# Substitutions in a minibinder directed at a ubiquitin-like domain

The target was a ubiquitin-like domain-containing protein from Streblomastix strix.

Target sequence: MKALNLGVKVNQRQTQFNLLVVQNMEVKYLRTRIAAQLDASPDQIYLTFQKKEVSDKNRDGQDNTLLDYNIRGNCWVQAQVVEAEGLKL

Starting minibinder sequence: SDIDMDWVKTFTSLTTQLDQLLQQIQQPGQGGKKGKIKKKLKKLEKKFQKKIKQFIRKKRKRKSKNEEQIEDLIYLIRMLIKIIRQKLSQ

Predicted starting complex, target first:
């Protein structure tokens, strides 16, 4: 198992930060960690990678991992803080 | 509380607190706050070691359903502590 550096680009604030991750990490934990950095609730965080929405669960209700989205080290995920409710995780 | 959910929640909470310490030490002009960061890190290290001992004892008795995720979180916490220590020594 290898720790990887993941860039998080916050579109609204034109800021960025890095998190140490592993590929088997569940997306919901990444979202929680990003939300904590942004002083927001996890359900306010909209995540994309390569223009695709990054969701906590697949259609079958199974927990997604970073590997399921092919999120590898030394890349960027995009984050947006949504003020309105309605994000489907 | 649920045994498996408690461990995942506990170690995830430790990662978020360590993420925040790492961000604090990277801020410009924060040289005077290294003592506070060291103190917080020591508290988090002690909490981490306590939770690892509890997790290992329960794992020996029965296998947790989230064991792989918990072990990945433990690995990340060790790496975060190492990185923060390195930054504090610079």
């Amino acid at each position: 198992m290898k720790a990887l550096n993941l860039g998080v680009k916050v579109n609204q604030r034109q800021t960025q930060f890095n998190l140490l991750v592993v590929q088997n990490m569940e997306v919901k934990y990444l979202r929680t960690r990003i939300a904590a950095q942004l002083d927001a609730s996890p359900d306010q965080i909209y995540l994309t990678f390569q223009k695709k929405e990054v969701s906590d669960k697949n259609r079958d209700g199974q927990d997604n991992t970073l590997l399921d989205y092919n999120i590898r080290g030394n890349c960027w995920v995009q984050a947006q803080v949504v003020e309105a409710e309605g994000l489907k995780l | 509380s649920d045994i498996d959910m408690d461990w995942v929640k506990t170690f995830t909470s430790l990662t978020t607190q360590l993420d925040q310490l790492l961000q604090q030490i990277q801020q410009p002009g924060q040289g005077g706050k290294k003592g506070k960061i060291k103190k917080k890190l020591k508290k988090l290290e002690k909490k981490f070691q306590k939770k690892i001992k509890q997790f290992i004892r329960k794992k020996r008795k029965r296998k947790s359903k989230n064991e792989e995720q918990i072990e990945d979180l433990i690995y990340l916490i060790r790496m975060l502590i190492k990185i923060i220590r390195q930054k504090l020594s610079q």

All structures and outcomes described here were computed from predicted interfaces, and none was measured.

## Trial 1: M5Q + R60K + I83R

Each trial modified the template, the best design so far, which was initially the starting sequence. Binder residues M5 (helix 1) and R60 (a loop) had no steady target contact, while I83 (helix 3) packed against the target's strand residue L20. The prediction placed M5Q + R60K + I83R ahead of the template, and all three substitutions were carried forward. Q5 and K60 remained out of steady contact, and R83 still lay against L20, plausibly through its aliphatic stem. The contacts did not explain the gain or single out a substitution.

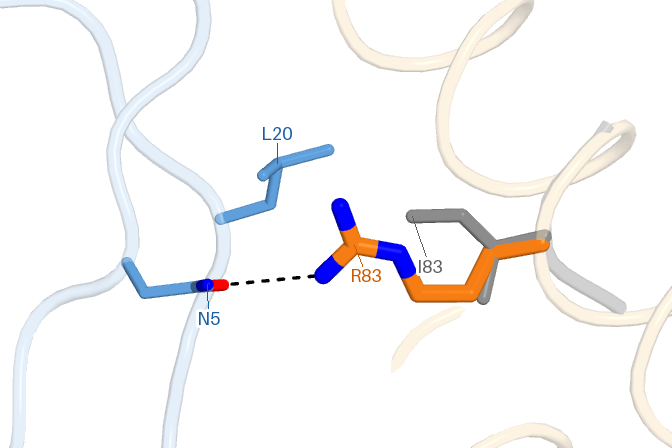
I83R near target N5 and L20, with the old side chain in gray, the new one in orange and target residues in blue. The close-ups each come from a single predicted structure, whose polar contacts are dashed; the text counts only contacts that most of the models share.

## Trial 2: D19L + E68R

Binder D19, in helix 1, packed against target L19, formed a salt bridge with R33 and made a backbone hydrogen bond to Q37. E68, in helix 3, only grazed target N24. By the model's reckoning, D19L + E68R was a far weaker binder than the template. It could not be placed reliably on the target. Leucine cannot pair with arginine as a carboxylate does, making the salt bridge a likely casualty, although the charge reversal at 68 may have contributed.

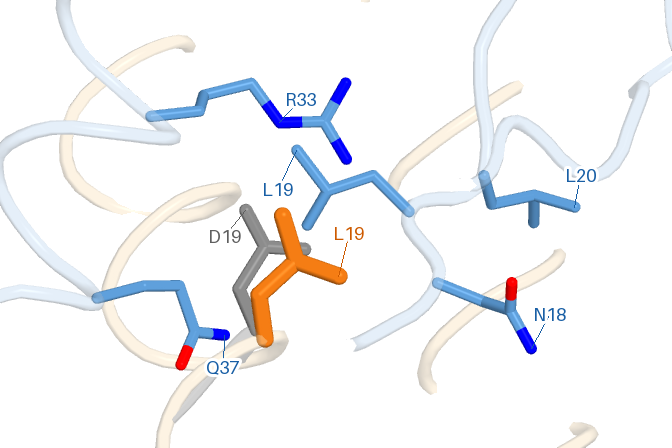
D19L superposed on the template's pose, with target N18, L19, L20, R33 and Q37.

## Trial 3: E68Q + Q69L

Beside the marginal binder residue E68, Q69 hydrogen-bonded to the backbone of target N24 and rested against E26, both loop residues. Once E68Q + Q69L was introduced, predicted binding became weaker. Q68 still only brushed N24, and L69 packed against it with no side-chain group able to hydrogen-bond. Elsewhere, binder T12 gained contact with target Y29, but Y75 lost its hydrogen bond to the target's A3 backbone. The exposed loop backbone probably suited an amide better than a hydrocarbon.

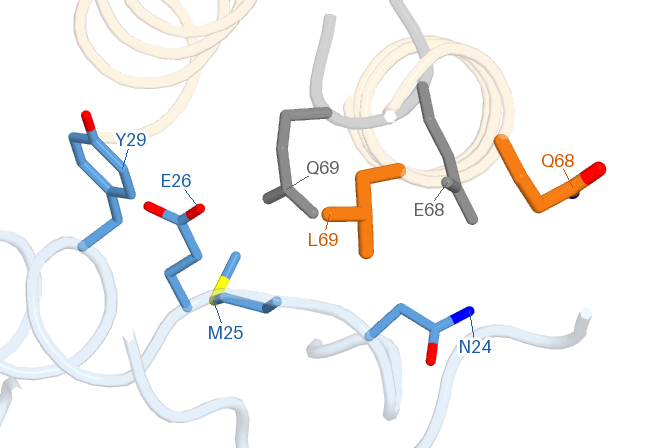
Q69L and E68Q with target N24, M25, E26 and Y29.

## Trial 4: T12W + R83Q

Binder T12, in helix 1, lay against T32 of the target helix, and R83 against target L20. T12W + R83Q was expected to fall far behind the template. W12 packed on Y29 instead, and Q83 scarcely reached L20. Binder T16 lost its packing against target R33 and A36, while Q69 exchanged its hydrogen bond to the N24 backbone for one to E26. The bulky indole may have wedged the helices apart, though the shorter side chain at 83 could also have been costly.

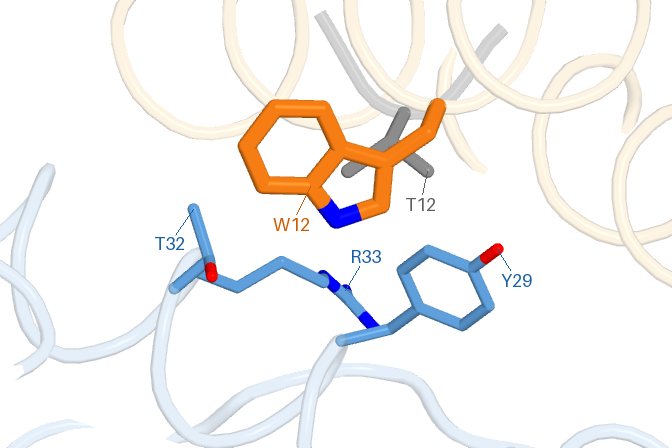
T12W with target Y29, T32 and R33.

## Trial 5: Q23H + L76W

Binder Q23, in helix 1, made glancing contact with target Q37, whereas L76, in helix 3, sat against the hydrophobic stretch of target L20, V21 and V22. The model rated Q23H + L76W a much weaker binder than the template. No dependable binding arrangement emerged. Given how little Q23 touched, the likelier cause was that tryptophan did not fit a site shaped for leucine.

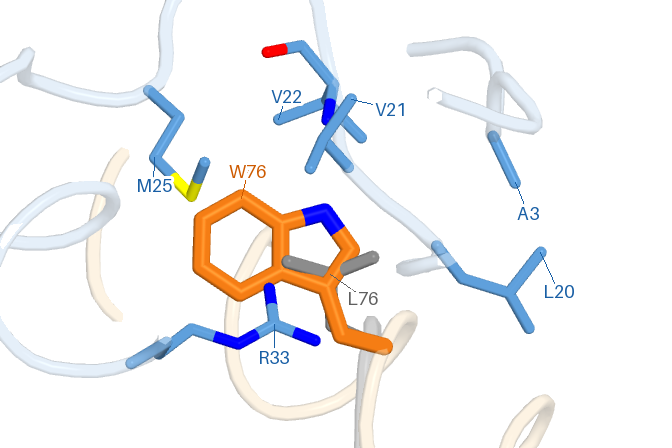
L76W with target A3, L20, V21, V22, M25 and R33.

## Trial 6: D19A + Q23L

This trial replaced binder D19, the salt-bridge partner of target R33, and Q23, at the fringe of target Q37. With D19A + Q23L in place, predicted binding weakened sharply, and the binder's position became uncertain. Both a small and a large nonpolar residue at 19 had now accompanied a steep decline. This pointed to a need for the carboxylate, although neither substitution was made alone.

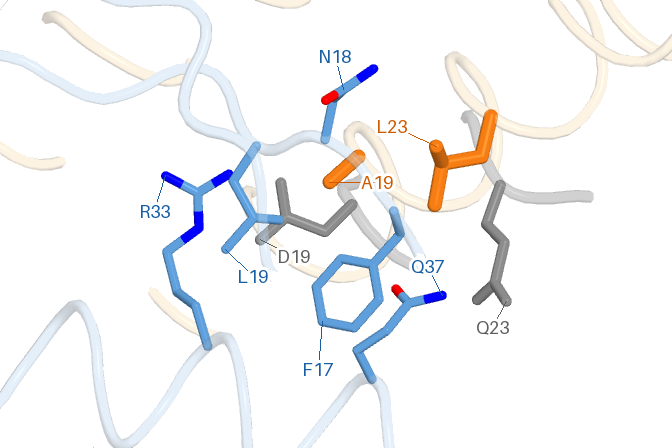
D19A and Q23L with target F17, N18, L19, R33 and Q37.

## Trial 7: E68D + Y75F + L76F

In binder helix 3, E68 skimmed target N24 and L76 lay on L20, V21 and V22. Y75 covered target M1, K2, A3 and V22 and hydrogen-bonded to the A3 backbone. E68D + Y75F + L76F came out far behind the template in the prediction. There was no trustworthy complex to inspect. Phenylalanine lacks the hydroxyl that presumably tied Y75 to the target's N-terminus, and at 76 its rigid ring may have fitted poorly.

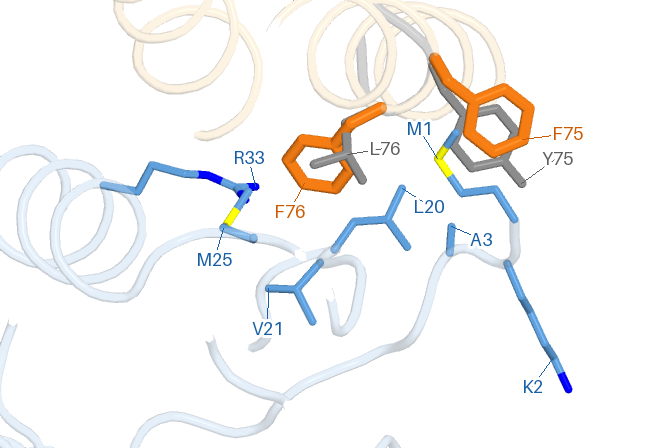
L76F and Y75F superposed on the template's pose, with target M1, K2, A3, L20, V21, M25 and R33.

## Trial 8: V8L + Q69F + L80F

Binder V8, in helix 1, touched target Y29. In helix 3, Q69 bonded to the target's N24 backbone and L80 packed against L20. As modelled, V8L + Q69F + L80F bound far more weakly than the template. It lacked a credible pose. Every substitution added bulk and Q69F also removed a hydrogen-bonding group, so crowding and lost polar contact were both plausible.

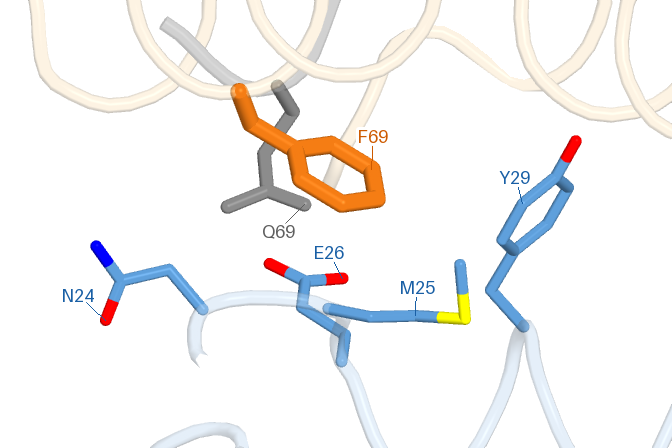
Q69F with target N24, M25, E26 and Y29.

## Trial 9: L76M + L80R

Binder L76 and L80, a helical turn apart, both pressed against target L20, with L76 extending to V21 and V22. Introducing L76M + L80R made the binder much weaker in the model, which could not settle on a placement. Methionine retained hydrophobicity but not leucine's branched shape, while arginine brought charge to a nonpolar contact. Either might have disrupted the packing.

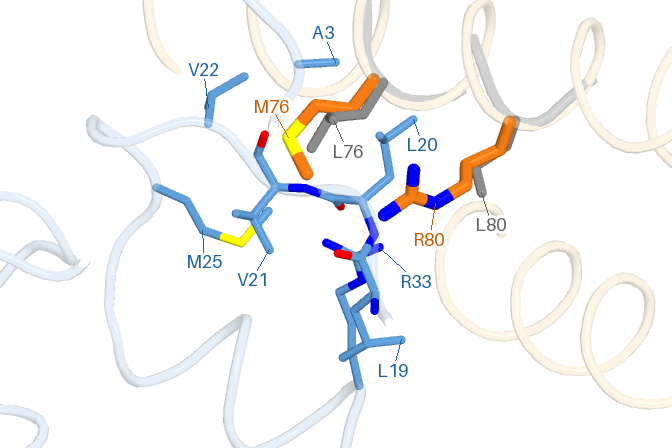
L76M and L80R superposed on the template's pose, with target A3, L19, L20, V21, V22, M25 and R33.

## Trial 10: T16Y + Q69Y

Binder T16, in helix 1, rested on target R33 and A36, while Q69 engaged the N24 backbone and E26. T16Y + Q69Y was predicted to trail the template. Y16 kept the same partners, and Y69 spread across target M25, E26 and Y29 without the backbone hydrogen bond. Binder D72 lost contact with target V22, and Y75 lost its bond to A3. The larger rings may have shifted helix 3, at a cost their own packing did not repay.

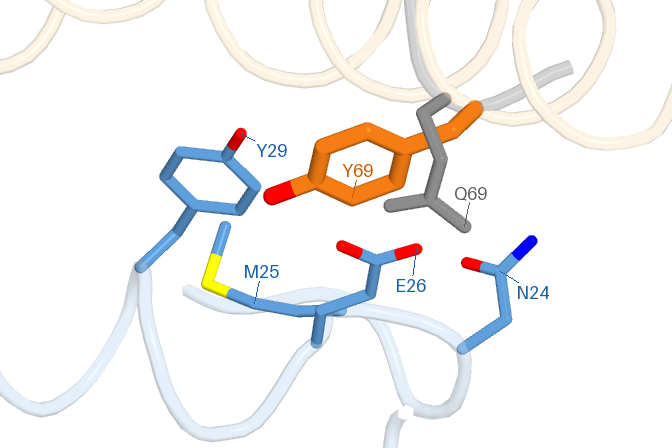
Q69Y with target N24, M25, E26 and Y29.

## Trial 11: L76E + L80M

This trial again replaced both binder leucines that lay over target L20. By the model's estimate, L76E + L80M was a far poorer binder than the template. Its docking was unresolved. Burying a carboxylate against L20, V21 and V22 would carry a heavy desolvation cost, which made L76E the stronger suspect without clearing L80M.

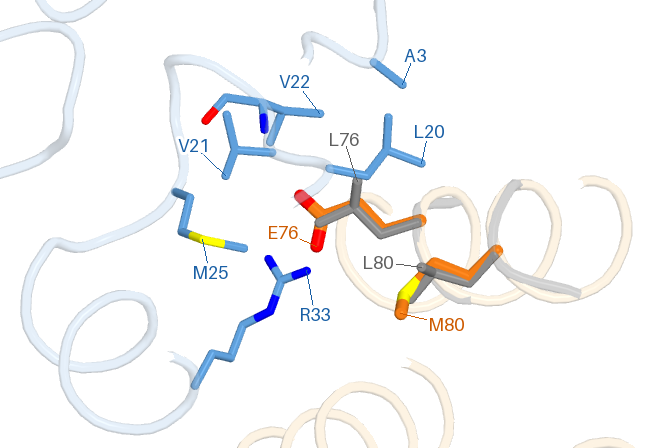
L76E and L80M superposed on the template's pose, with target A3, L20, V21, V22, M25 and R33.

## Trial 12: T12I + Q20K

In binder helix 1, T12 contacted target T32, and Q20 hydrogen-bonded to the backbone of target A36. Once T12I + Q20K was introduced, predicted binding became tighter, and this variant became the template. I12 packed against target Y29 and R33, while K20 lay on A36 and formed a salt bridge with the loop residue D39. Isoleucine probably supplied nonpolar surface without the bulk of tryptophan, and lysine complemented a nearby negative charge. Their separate contributions remained unknown.

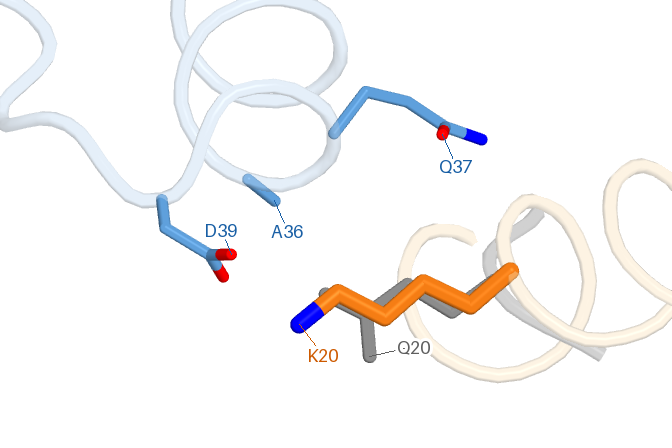
Q20K with target A36, Q37 and D39.

## Trial 13: Q69H + Y75W + L80F

In the new template, binder Q69 hydrogen-bonded to the backbones of target N24 and E26 and packed against E26 and Y29. Y75 still held the target's N-terminus and V22, and L80 met L20. The calculation put Q69H + Y75W + L80F far behind the template. H69 barely reached N24. W75 kept M1, K2 and A3 but lost V22 and the A3 hydrogen bond, while F80 stayed on L20. The missing bonds to the target backbone offered the likeliest explanation.

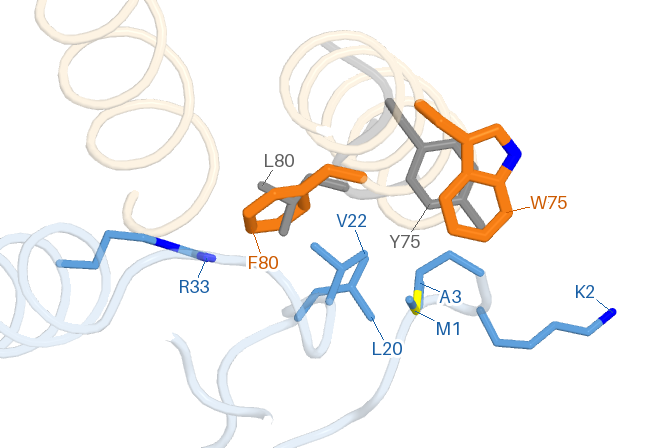
Y75W and L80F with target M1, K2, A3, L20, V22 and R33.

## Trial 14: Q23K + Y75R + L76F

Binder Q23 lightly touched target F17 and Q37, Y75 packed and hydrogen-bonded at the target's N-terminus, and L76 lay on L20 and V21. The model judged Q23K + Y75R + L76F a far weaker binder than the template. No convincing bound structure resulted. Arginine removed the aromatic ring and would have placed positive charge near target K2, perhaps compounding a poor fit of phenylalanine at 76.

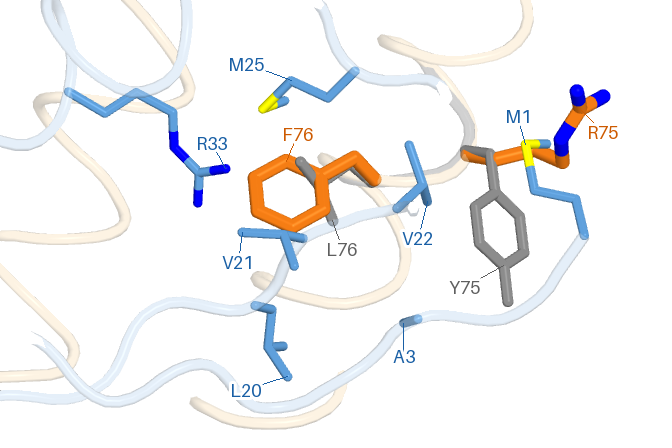
L76F and Y75R superposed on the template's pose, with target M1, A3, L20, V21, V22, M25 and R33.

## Trial 15: V8L + L73F + L76G

Binder V8 packed against target Y29. In helix 3, L73 grazed target M25 and L76 covered L20 and V21. With V8L + L73F + L76G, computed binding became much weaker, and the binder's orientation was left in doubt. Glycine removed the side chain at 76 and tends to destabilize helices, either of which could account for the decline, although the two larger residues may have added to it.

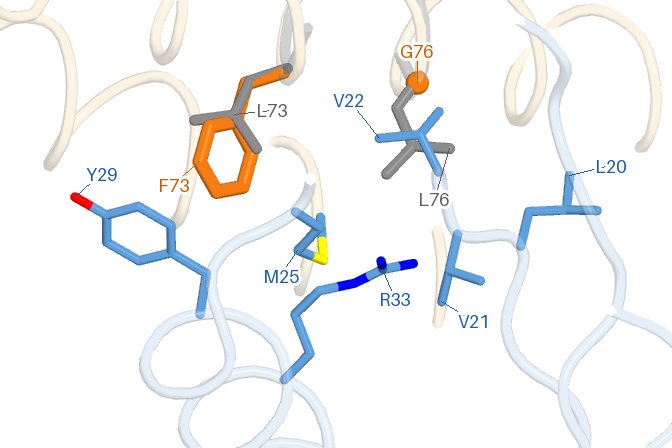
L76G and L73F superposed on the template's pose, with target L20, V21, V22, M25, Y29 and R33.

## Trial 16: T15L + I70A + L76A

Binder T15, in helix 1, lay against target R33. In helix 3, I70 had no steady target contact, and L76 packed on L20 and V21. T15L + I70A + L76A was predicted to finish far behind the template. L15 retained R33 and A70 stayed out of contact, but A76 only skimmed L20 and V22. Binder Q69 and Y75 lost their hydrogen bonds to the E26 and A3 backbones, respectively. Since alanine favors helices, the result suggested that leucine's packing itself mattered, perhaps by seating helix 3 for those bonds.

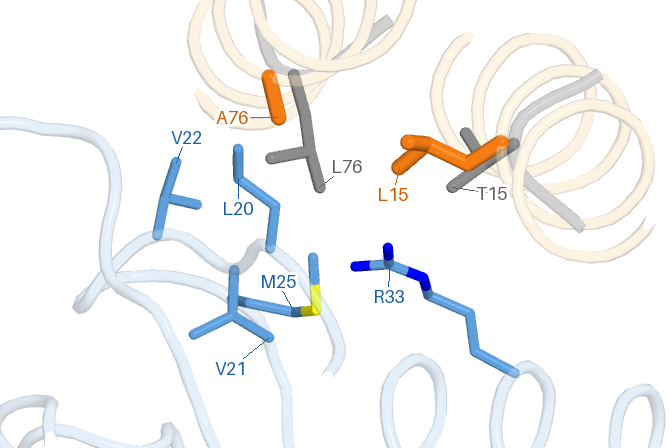
L76A and T15L with target L20, V21, V22, M25 and R33.

## The resulting design

The best design was that of trial 12, carrying M5Q + T12I + Q20K + R60K + I83R. It ranked far above the starting design in predicted binding, and its interface was modelled with confidence.

Final sequence: SDIDQDWVKTFISLTTQLDKLLQQIQQPGQGGKKGKIKKKLKKLEKKFQKKIKQFIRKKKKRKSKNEEQIEDLIYLIRMLIKRIRQKLSQ

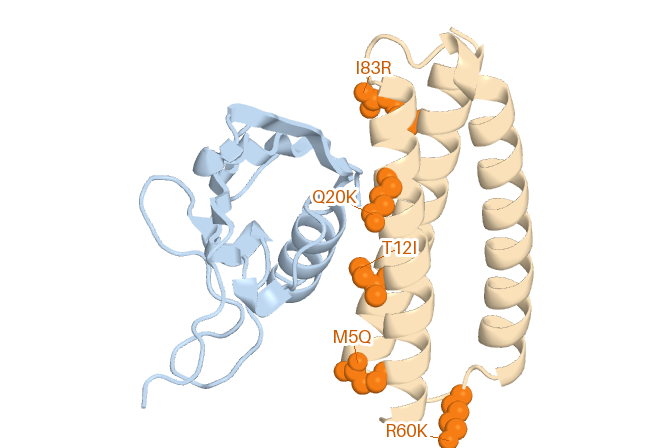
The final complex, with the target in pale blue, the binder in pale orange and side chains that differ from the start as orange spheres.

## What the target favored in a binder

The predictions favored a binder whose helix 3 laid leucines at 76 and 80 over the target strand around L20, with R83 alongside. Every variant replacing L76 fared far worse, whether the new residue was larger, smaller, charged or flexible. Tyrosine at 75 and glutamine at 69 flanked this patch and hydrogen-bonded to target loop backbone. In the final model, binder D72 and M79 added packing near the target's N-terminus, and K65 formed salt bridges with target E26 and D63.

In helix 1, the predictions favored modestly sized residues against the target helix: valine at 8, isoleucine at 12 and threonine at 15 and 16. They also favored complementary charges, with aspartate at 19 facing target R33 and lysine at 20 facing target D39.

Because substitutions always came in groups, each preference remained an inference. Taken together, the predictions argued against adding bulky aromatic rings at the interface, placing charge at 76 or 80, removing the acid at 19, and trading the hydrogen bonds of Q69 and Y75 for nonpolar surface.